# Design review of a minibinder against a Uma2 family endonuclease

A tryptophan on a strand of the target, lying against the binder's second helix, is the landmark of this site. The target is a Uma2 family endonuclease from Aphanizomenonaceae, possibly a single domain of it, and the binder is a 70-residue miniprotein. All structures and binding effects described here are computed, and none has been measured.

Target sequence: MPFYAIYEVEKSSVEVYHLVDGKYEKMPANERGHFPIPPMGVELGIQQDTEIPCLRWWTRDGEMLLTGNERADEQQRRADEQQQRADQERQQKEKLAAYLKSIGVNPDEIP

Starting binder: GPKTEEELREEARRRGLLARLELFENERLLEAIEDLAERAQEAVRDPSISREERRRRLEELQDEFARANQ

Backbone model:
């Protein structure tokens, strides 16, 4: 069943229409203020808890879905953190090796 | 009241961005709407562009989306 949304960006508002008997009728928002889209298993709605309200997808339980960009940013942040840990470990090993050499120990003999 | 598809298109052209919510598989439509919303917000929030340029960008976004989802 076709659905149409009109998103007014400057007003931060959305309306959803669904096909009923050959004509599109305006769908009422649910108790969360969102518009369920049953074929997709999600809700369409405006995120109100930000400085600038924006159009988002929500689960049927009312939880906001991350965007693709938000997911990519989170993955990049995790990768950066892993790289930072690896760099810190390498630096610590290099410091230990340098200290051992300074006192006459061969760092390659350490387990 | 009840509307035809043509009436919805005409109304949206005057008011805002129209998205048909069943044109793609669910994942593709989710991504397309997320992209549309993000790019529209970027245009509205950009203080370095004029009001005329903002409207032009929003109109181009609508045309691009309509072509991709016809």
């Amino acid at each position: 069943m076709p659905f149409y949304a009109i998103y007014e960006v400057e007003k931060s508002s959305v309306e959803v229409y669904h096909l009923v008997d050959g004509k599109y009728e305006k769908m009422p928002a649910n108790e969360r203020g969102h518009f369920p889209i049953p074929p997709m298993g999600v809700e369409l709605g405006i995120q109100q808890d930000t400085e600038i309200p924006c159009l988002r997808w929500w689960t049927r339980d009312g939880e906001m879905l991350l965007t693709g960009n938000e997911r990519a940013d989170e993955q990049q942040r995790r990768a950066d953190e892993q790289q930072q840990r690896a760099d810190q470990e390498r630096q610590q090993k290099e410091k230990l090796a340098a200290y051992l050499k300074s006192i006459g120990v061969n760092p390659d003999e350490i387990p | 009241g009840p509307k035809t598809e043509e009436e919805l298109r005409e109304e949206a052209r005057r008011r805002g961005l129209l998205a048909r919510l069943e044109l793609f598989e669910n994942e593709r439509l989710l991504e397309a709407i997320e992209d549309l919303a993000e790019r529209a917000q970027e245009a509205v929030r950009d203080p370095s562009i004029s009001r005329e340029e903002r409207r032009r960008r929003l109109e181009e976004l609508q045309d691009e989306f309509a072509r991709a989802n016809q």

The binder's strand pairs with the target strand running from Phe3 to Tyr7. Its first helix lies over target Tyr4, Ile6, Tyr17 and Tyr24, while its second crosses Met40, Leu55 and Trp57. Each variant carries one binder mutation and is compared with the template, the best design up to that point.

1. The glutamate 22 to glutamine variant has a predicted affinity similar to the template's. This loop residue trades its contact with target Pro2 for one with Met1. It has no salt bridge to lose, which may explain why removing the charge matters little. Glu22 stays.

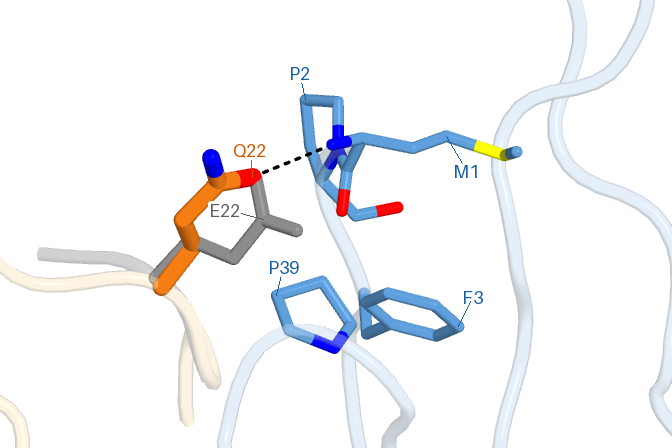
Glutamate 22 to glutamine near target Met1, Pro2, Phe3 and Pro39, with the old side chain in gray, the new one in orange and target residues in blue. The close-ups each come from a single predicted structure, whose polar contacts are dashed; the text counts only contacts that most of the models share.

2. Here leucine 17 to serine lowers predicted binding. Leu17, on the binder's strand, shares a backbone hydrogen bond with target Tyr7 and rests against Val9. The variant cannot be placed reliably, so its contacts are unknown. A small polar side chain plausibly gives this end of the strand too little support, and leucine is retained.

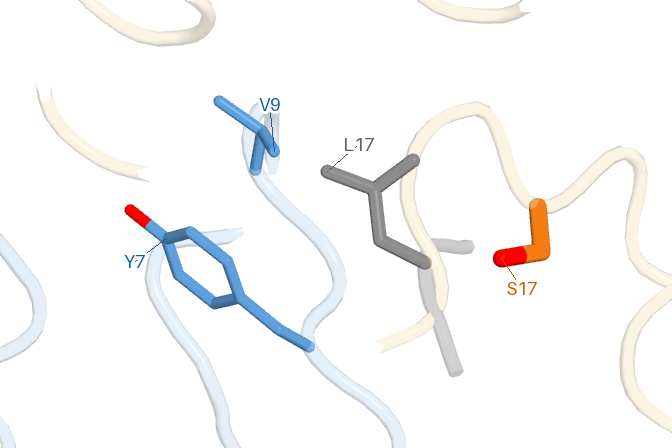
Leucine 17 to serine beside target Tyr7 and Val9, with the variant laid onto the template's pose.

3. It seems from the model that leucine 8 to tryptophan is unfavorable to binding. Leu8 reaches from the first helix into an aromatic cluster of target Tyr4, Tyr17 and Tyr24. With tryptophan, no dependable binding arrangement emerges. The indole ring may be too large for the space among the tyrosines, and the template is unchanged.

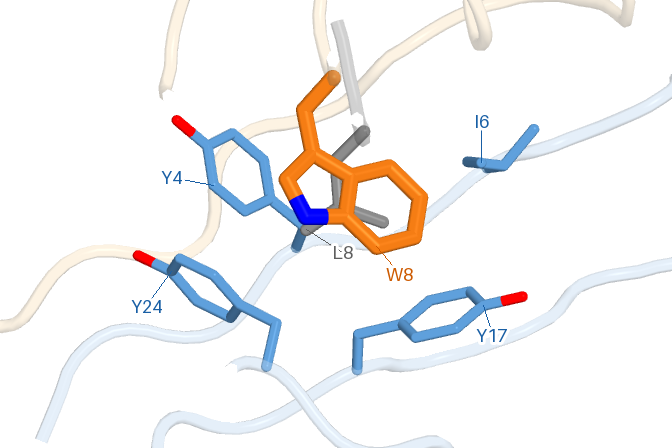
Leucine 8 to tryptophan among target Tyr4, Ile6, Tyr17 and Tyr24.

4. For predicted binding to the target, leucine 8 to isoleucine is neutral. Isoleucine meets the same three tyrosines as leucine. Taken with the tryptophan result, this suggests that the cluster accepts a medium aliphatic side chain and cares more about size than branching. Leu8 remains.

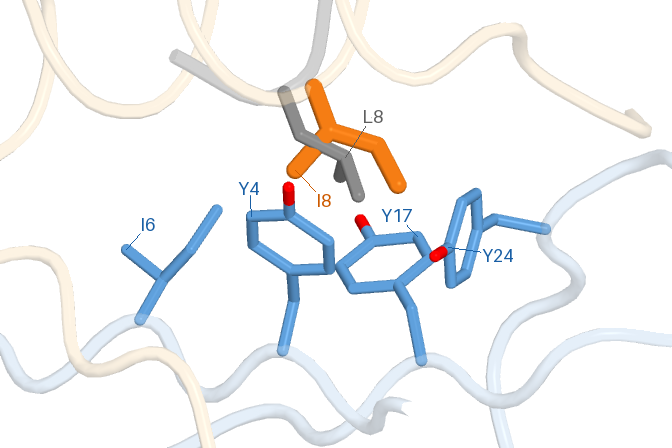
Leucine 8 to isoleucine among target Tyr4, Ile6, Tyr17 and Tyr24.

5. The arginine 15 to glutamine variant's affinity is estimated to be lower than the template's. From the first helix, Arg15 lies against target Ile6 and Glu8 and forms salt bridges with Glu8 and Glu15. The variant's position on the target is uncertain, but neutral glutamine cannot form salt bridges, which is the likely cost. Arginine is kept.

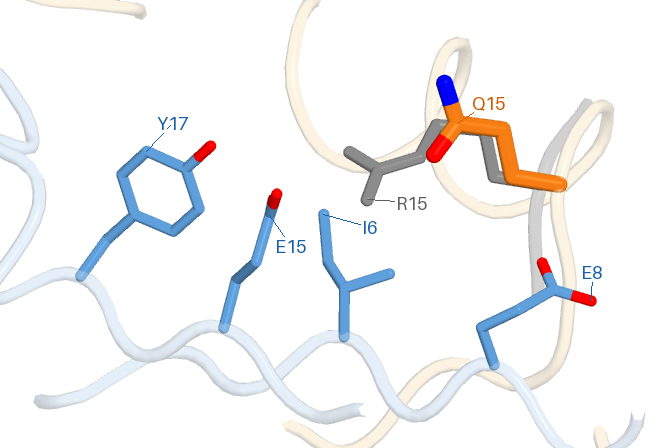
Arginine 15 to glutamine near target Ile6, Glu8, Glu15 and Tyr17.

6. With alanine 19 to isoleucine, predicted affinity is higher than the template's. Both residues make the same backbone hydrogen bond to target Ala5, and no new contact accounts for the gain. Beta-branched residues favor extended backbones, so isoleucine may steady the binder's strand for pairing. This variant becomes the template.

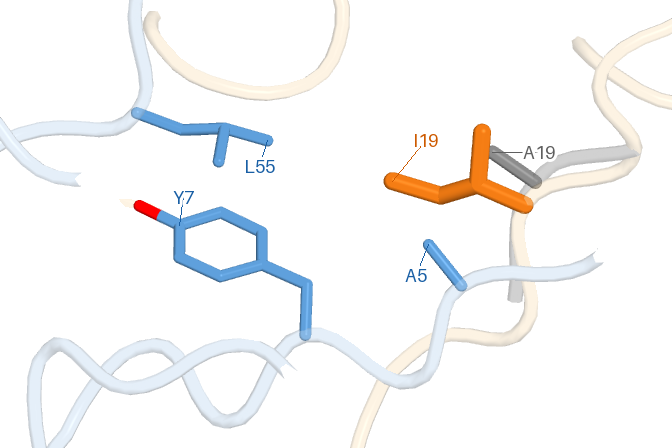
Alanine 19 to isoleucine near target Ala5, Tyr7 and Leu55.

7. Changing lysine 3 to alanine keeps predicted binding steady. This residue in the binder's opening loop retains its backbone hydrogen bond with target Tyr24 while its packing moves from Tyr17 to Lys23. Binder Pro2 takes over Tyr17, leaving Lys23 and Glu25. The loop appears able to rearrange at little cost, and Lys3 stays.

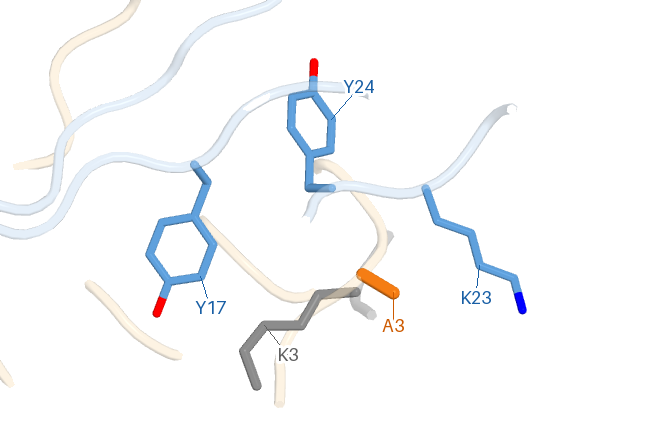
Lysine 3 to alanine beside target Tyr17, Lys23 and Tyr24.

8. The model suggests that alanine 40 to phenylalanine is inconsequential for binding. Ala40, in the second helix, touches target Val9, and the ring reaches Glu10 as well. Elsewhere, binder Leu21 and Asn26 gain contact with target Trp57, but binder Leu29 and Leu30 leave Met40 and Leu17 leaves Val9. The gains and losses may cancel, and the mutation is set aside.

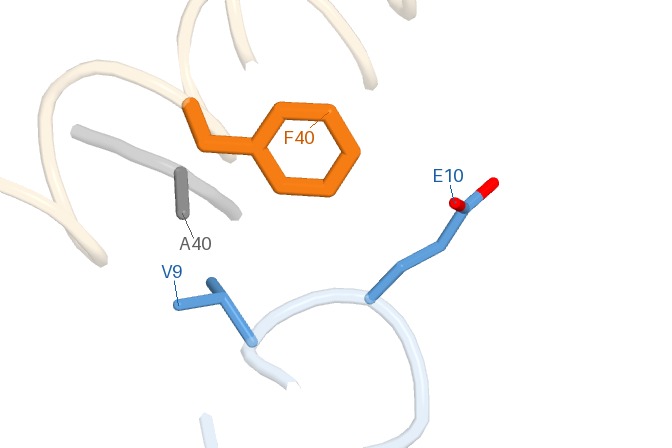
Alanine 40 to phenylalanine near target Val9 and Glu10, with the old binder laid onto the new pose.

9. For binding to the target, isoleucine 33 to tyrosine is predicted to be detrimental. Either side chain rests on target Trp57, but with tyrosine the backbone of binder Leu30 loses its hydrogen bond to that residue. Binder Asn26 and Leu29 also lose target Met40, although Phe24 picks it up. The bulkier ring probably shifts the second helix out of its seat, and Ile33 is retained.

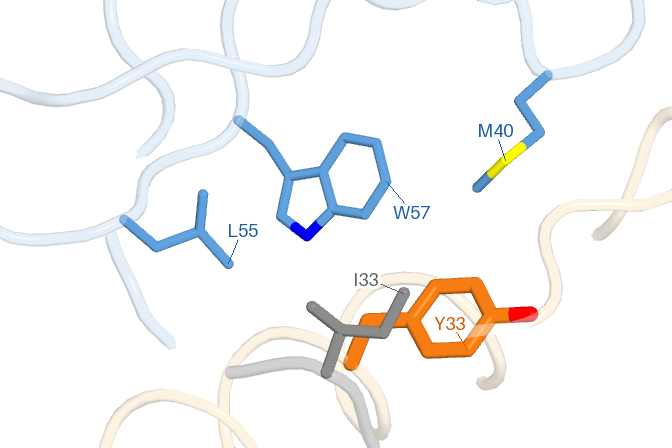
Isoleucine 33 to tyrosine near target Met40, Leu55 and Trp57.

10. The lysine 3 to glutamate variant's affinity is estimated to be close to the template's. As with alanine, the backbone bond to target Tyr24 survives, the residue meets Lys23, and binder Pro2 moves to Tyr17. Even reversing the charge has little effect, which points to the backbone as the useful part. The template keeps lysine.

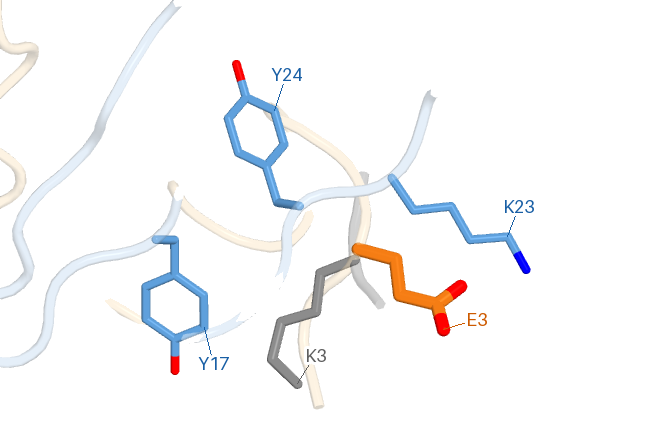
Lysine 3 to glutamate beside target Tyr17, Lys23 and Tyr24.

11. With leucine 21 to proline, predicted affinity falls below the template's. Leu21 ends the binder's strand, hydrogen bonding to the backbone of target Phe3 and nestling against Phe3 and Ile37. Proline still touches Phe3 but loses the bond and the Ile37 contact. It has no amide hydrogen and fits strands poorly, so broken pairing is the probable cause. The mutation is dropped.

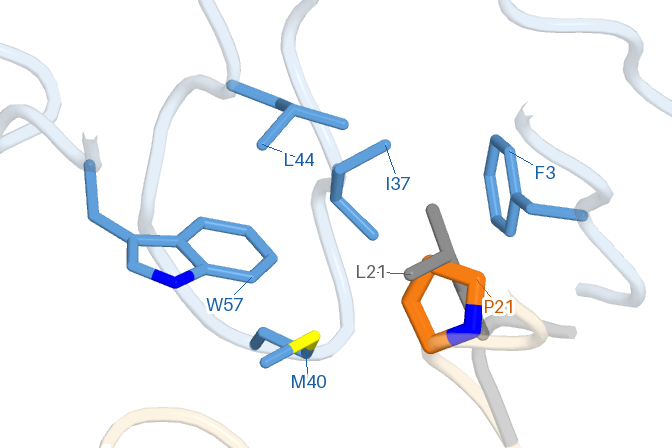
Leucine 21 to proline near target Phe3, Ile37, Met40, Leu44 and Trp57.

12. Here leucine 17 to isoleucine leaves predicted binding about level. The backbone bond to target Tyr7 persists, while the side-chain contacts with Tyr7 and Val9 disappear. Binder Ile33 and Gln41 gain target Leu55 and Ile52, respectively. Set beside serine, this suggests that a hydrophobic, strand-compatible residue matters more than the exact packing. Leu17 stays.

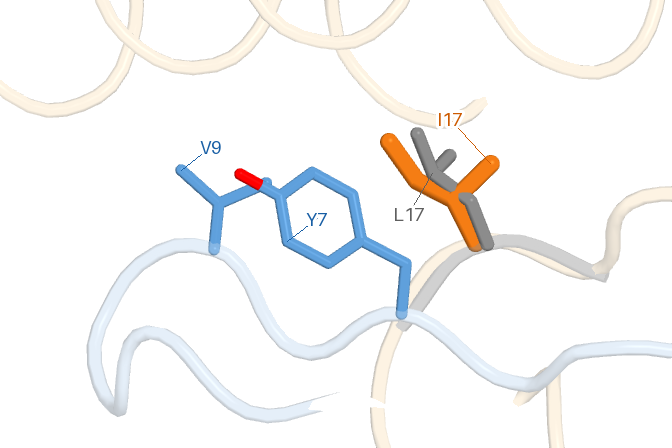
Leucine 17 to isoleucine beside target Tyr7 and Val9.

13. It seems that leucine 18 to methionine, when modelled in the template, is unfavorable to binding. Both side chains extend from the binder's strand onto target Tyr4, so the contacts do not explain the decline. The more flexible methionine may simply cost more to hold in place. Leucine is kept.

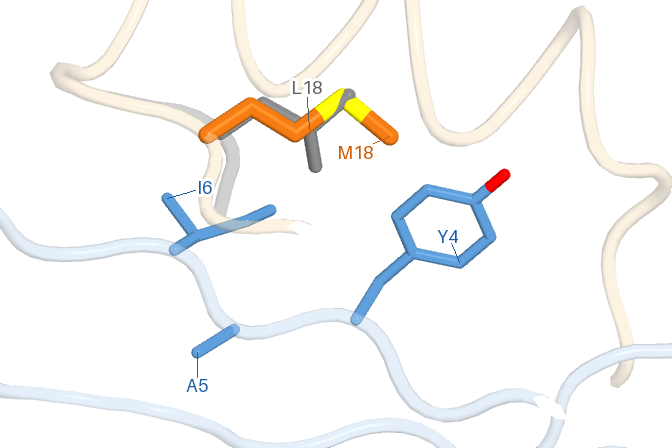
Leucine 18 to methionine near target Tyr4, Ala5 and Ile6.

14. For predicted binding, leucine 30 to methionine is beneficial. This second-helix position keeps its contacts with target Met40 and Trp57, including the backbone hydrogen bond to the tryptophan. Binder Ile19 now touches target Ala5, and binder Ala37 touches Tyr7. An unbranched side chain may let the helix and strand settle more closely on the target. Met30 joins the template.

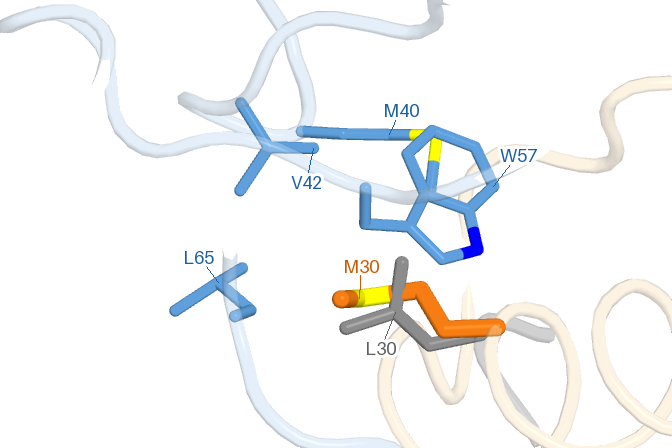
Leucine 30 to methionine among target Met40, Val42, Trp57 and Leu65.

15. The leucine 21 to isoleucine variant's affinity is estimated to be higher than the template's. Unlike proline, isoleucine preserves the backbone bond to target Phe3 and the packing against both Phe3 and Ile37. Binder Ile19 gains target Tyr7, while binder Gln41 loses Val9. As at position 19, beta branching may firm up the strand. Ile21 is carried forward.

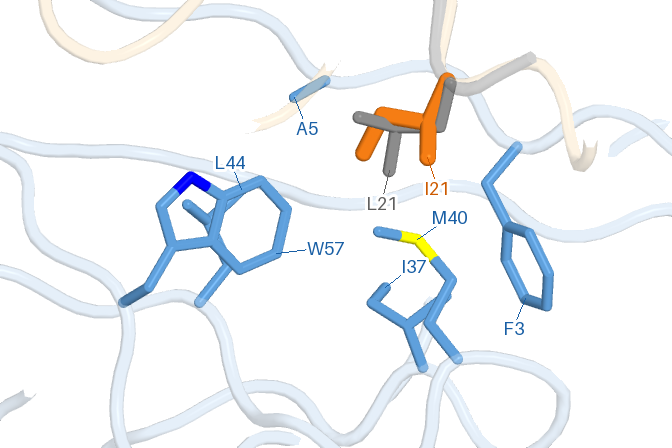
Leucine 21 to isoleucine near target Phe3, Ala5, Ile37, Met40, Leu44 and Trp57.

16. With leucine 29 to methionine, predicted affinity rises above the template's. Leu29 leans from the second helix onto target Met40, whereas methionine makes no lasting contact with the target. Binder Met30 now reaches target Val42, and binder Ile21 loses Ile37. The benefit may be indirect, through a better fit of the neighboring Met30, but the contacts leave this unsettled. Met29 enters the template.

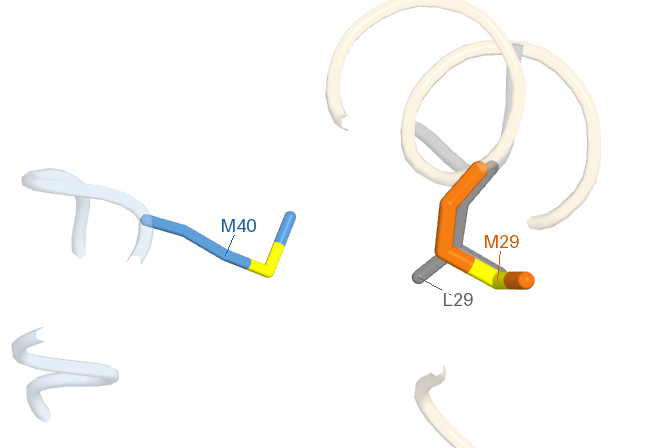
Leucine 29 to methionine near target Met40.

17. Here lysine 3 to tyrosine holds predicted binding steady. Tyrosine keeps both the contact with target Tyr17 and the backbone bond to Tyr24. Binder Glu11 loses contact with target Ile6 and no longer sits near the like-charged Glu15. The result again suggests indifference to the side chain at position 3, and lysine remains.

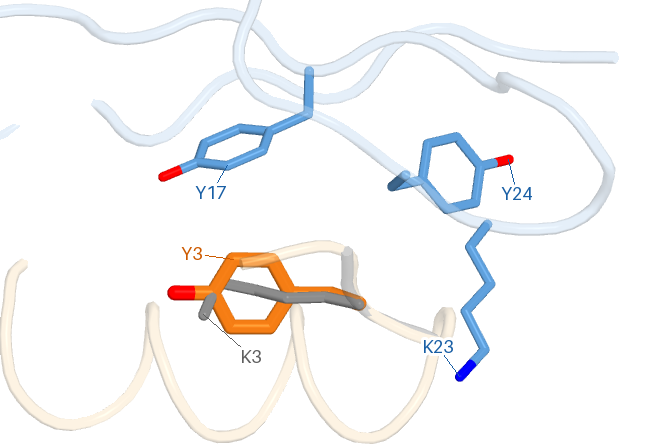
Lysine 3 to tyrosine beside target Tyr17, Lys23 and Tyr24.

The best design is variant 16, which combines alanine 19 to isoleucine, leucine 21 to isoleucine, leucine 29 to methionine and leucine 30 to methionine. It is predicted to bind far better than the starting design, and its interface is modelled with confidence.

Final binder: GPKTEEELREEARRRGLLIRIELFENERMMEAIEDLAERAQEAVRDPSISREERRRRLEELQDEFARANQ

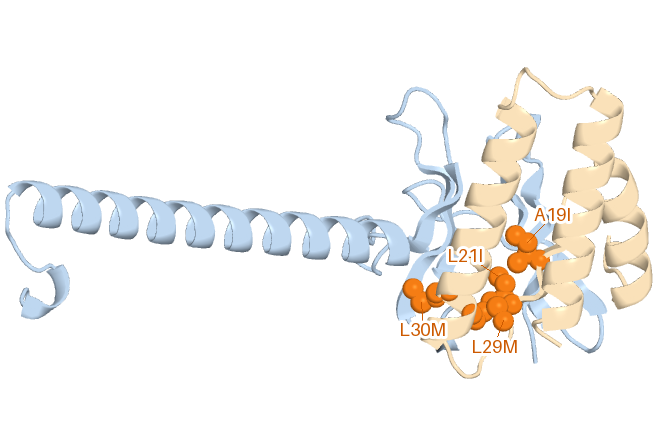
The whole final complex, with the target in pale blue, the binder in pale orange and the side chains that differ from the start as orange spheres.

The predictions favor a binder whose strand pairs without interruption with target Phe3, Ala5 and Tyr7. Isoleucine is preferred at binder positions 19 and 21, leucine or isoleucine serves at 17, and leucine does better than methionine at 18. On the first helix, they favor a medium aliphatic residue at 8 for the target's tyrosine cluster and arginine at 15 for target Glu8 and Glu15.

On the second helix, the predictions favor methionine at 30 against target Met40, Val42 and Trp57, with methionine beside it at 29 and isoleucine at 33. Binder positions 3, 22 and 40 tolerate the mutations tried, with no expected gain. The changes to avoid are large aromatics at 8 or 33, serine at 17, proline at 21 and loss of the positive charge at 15.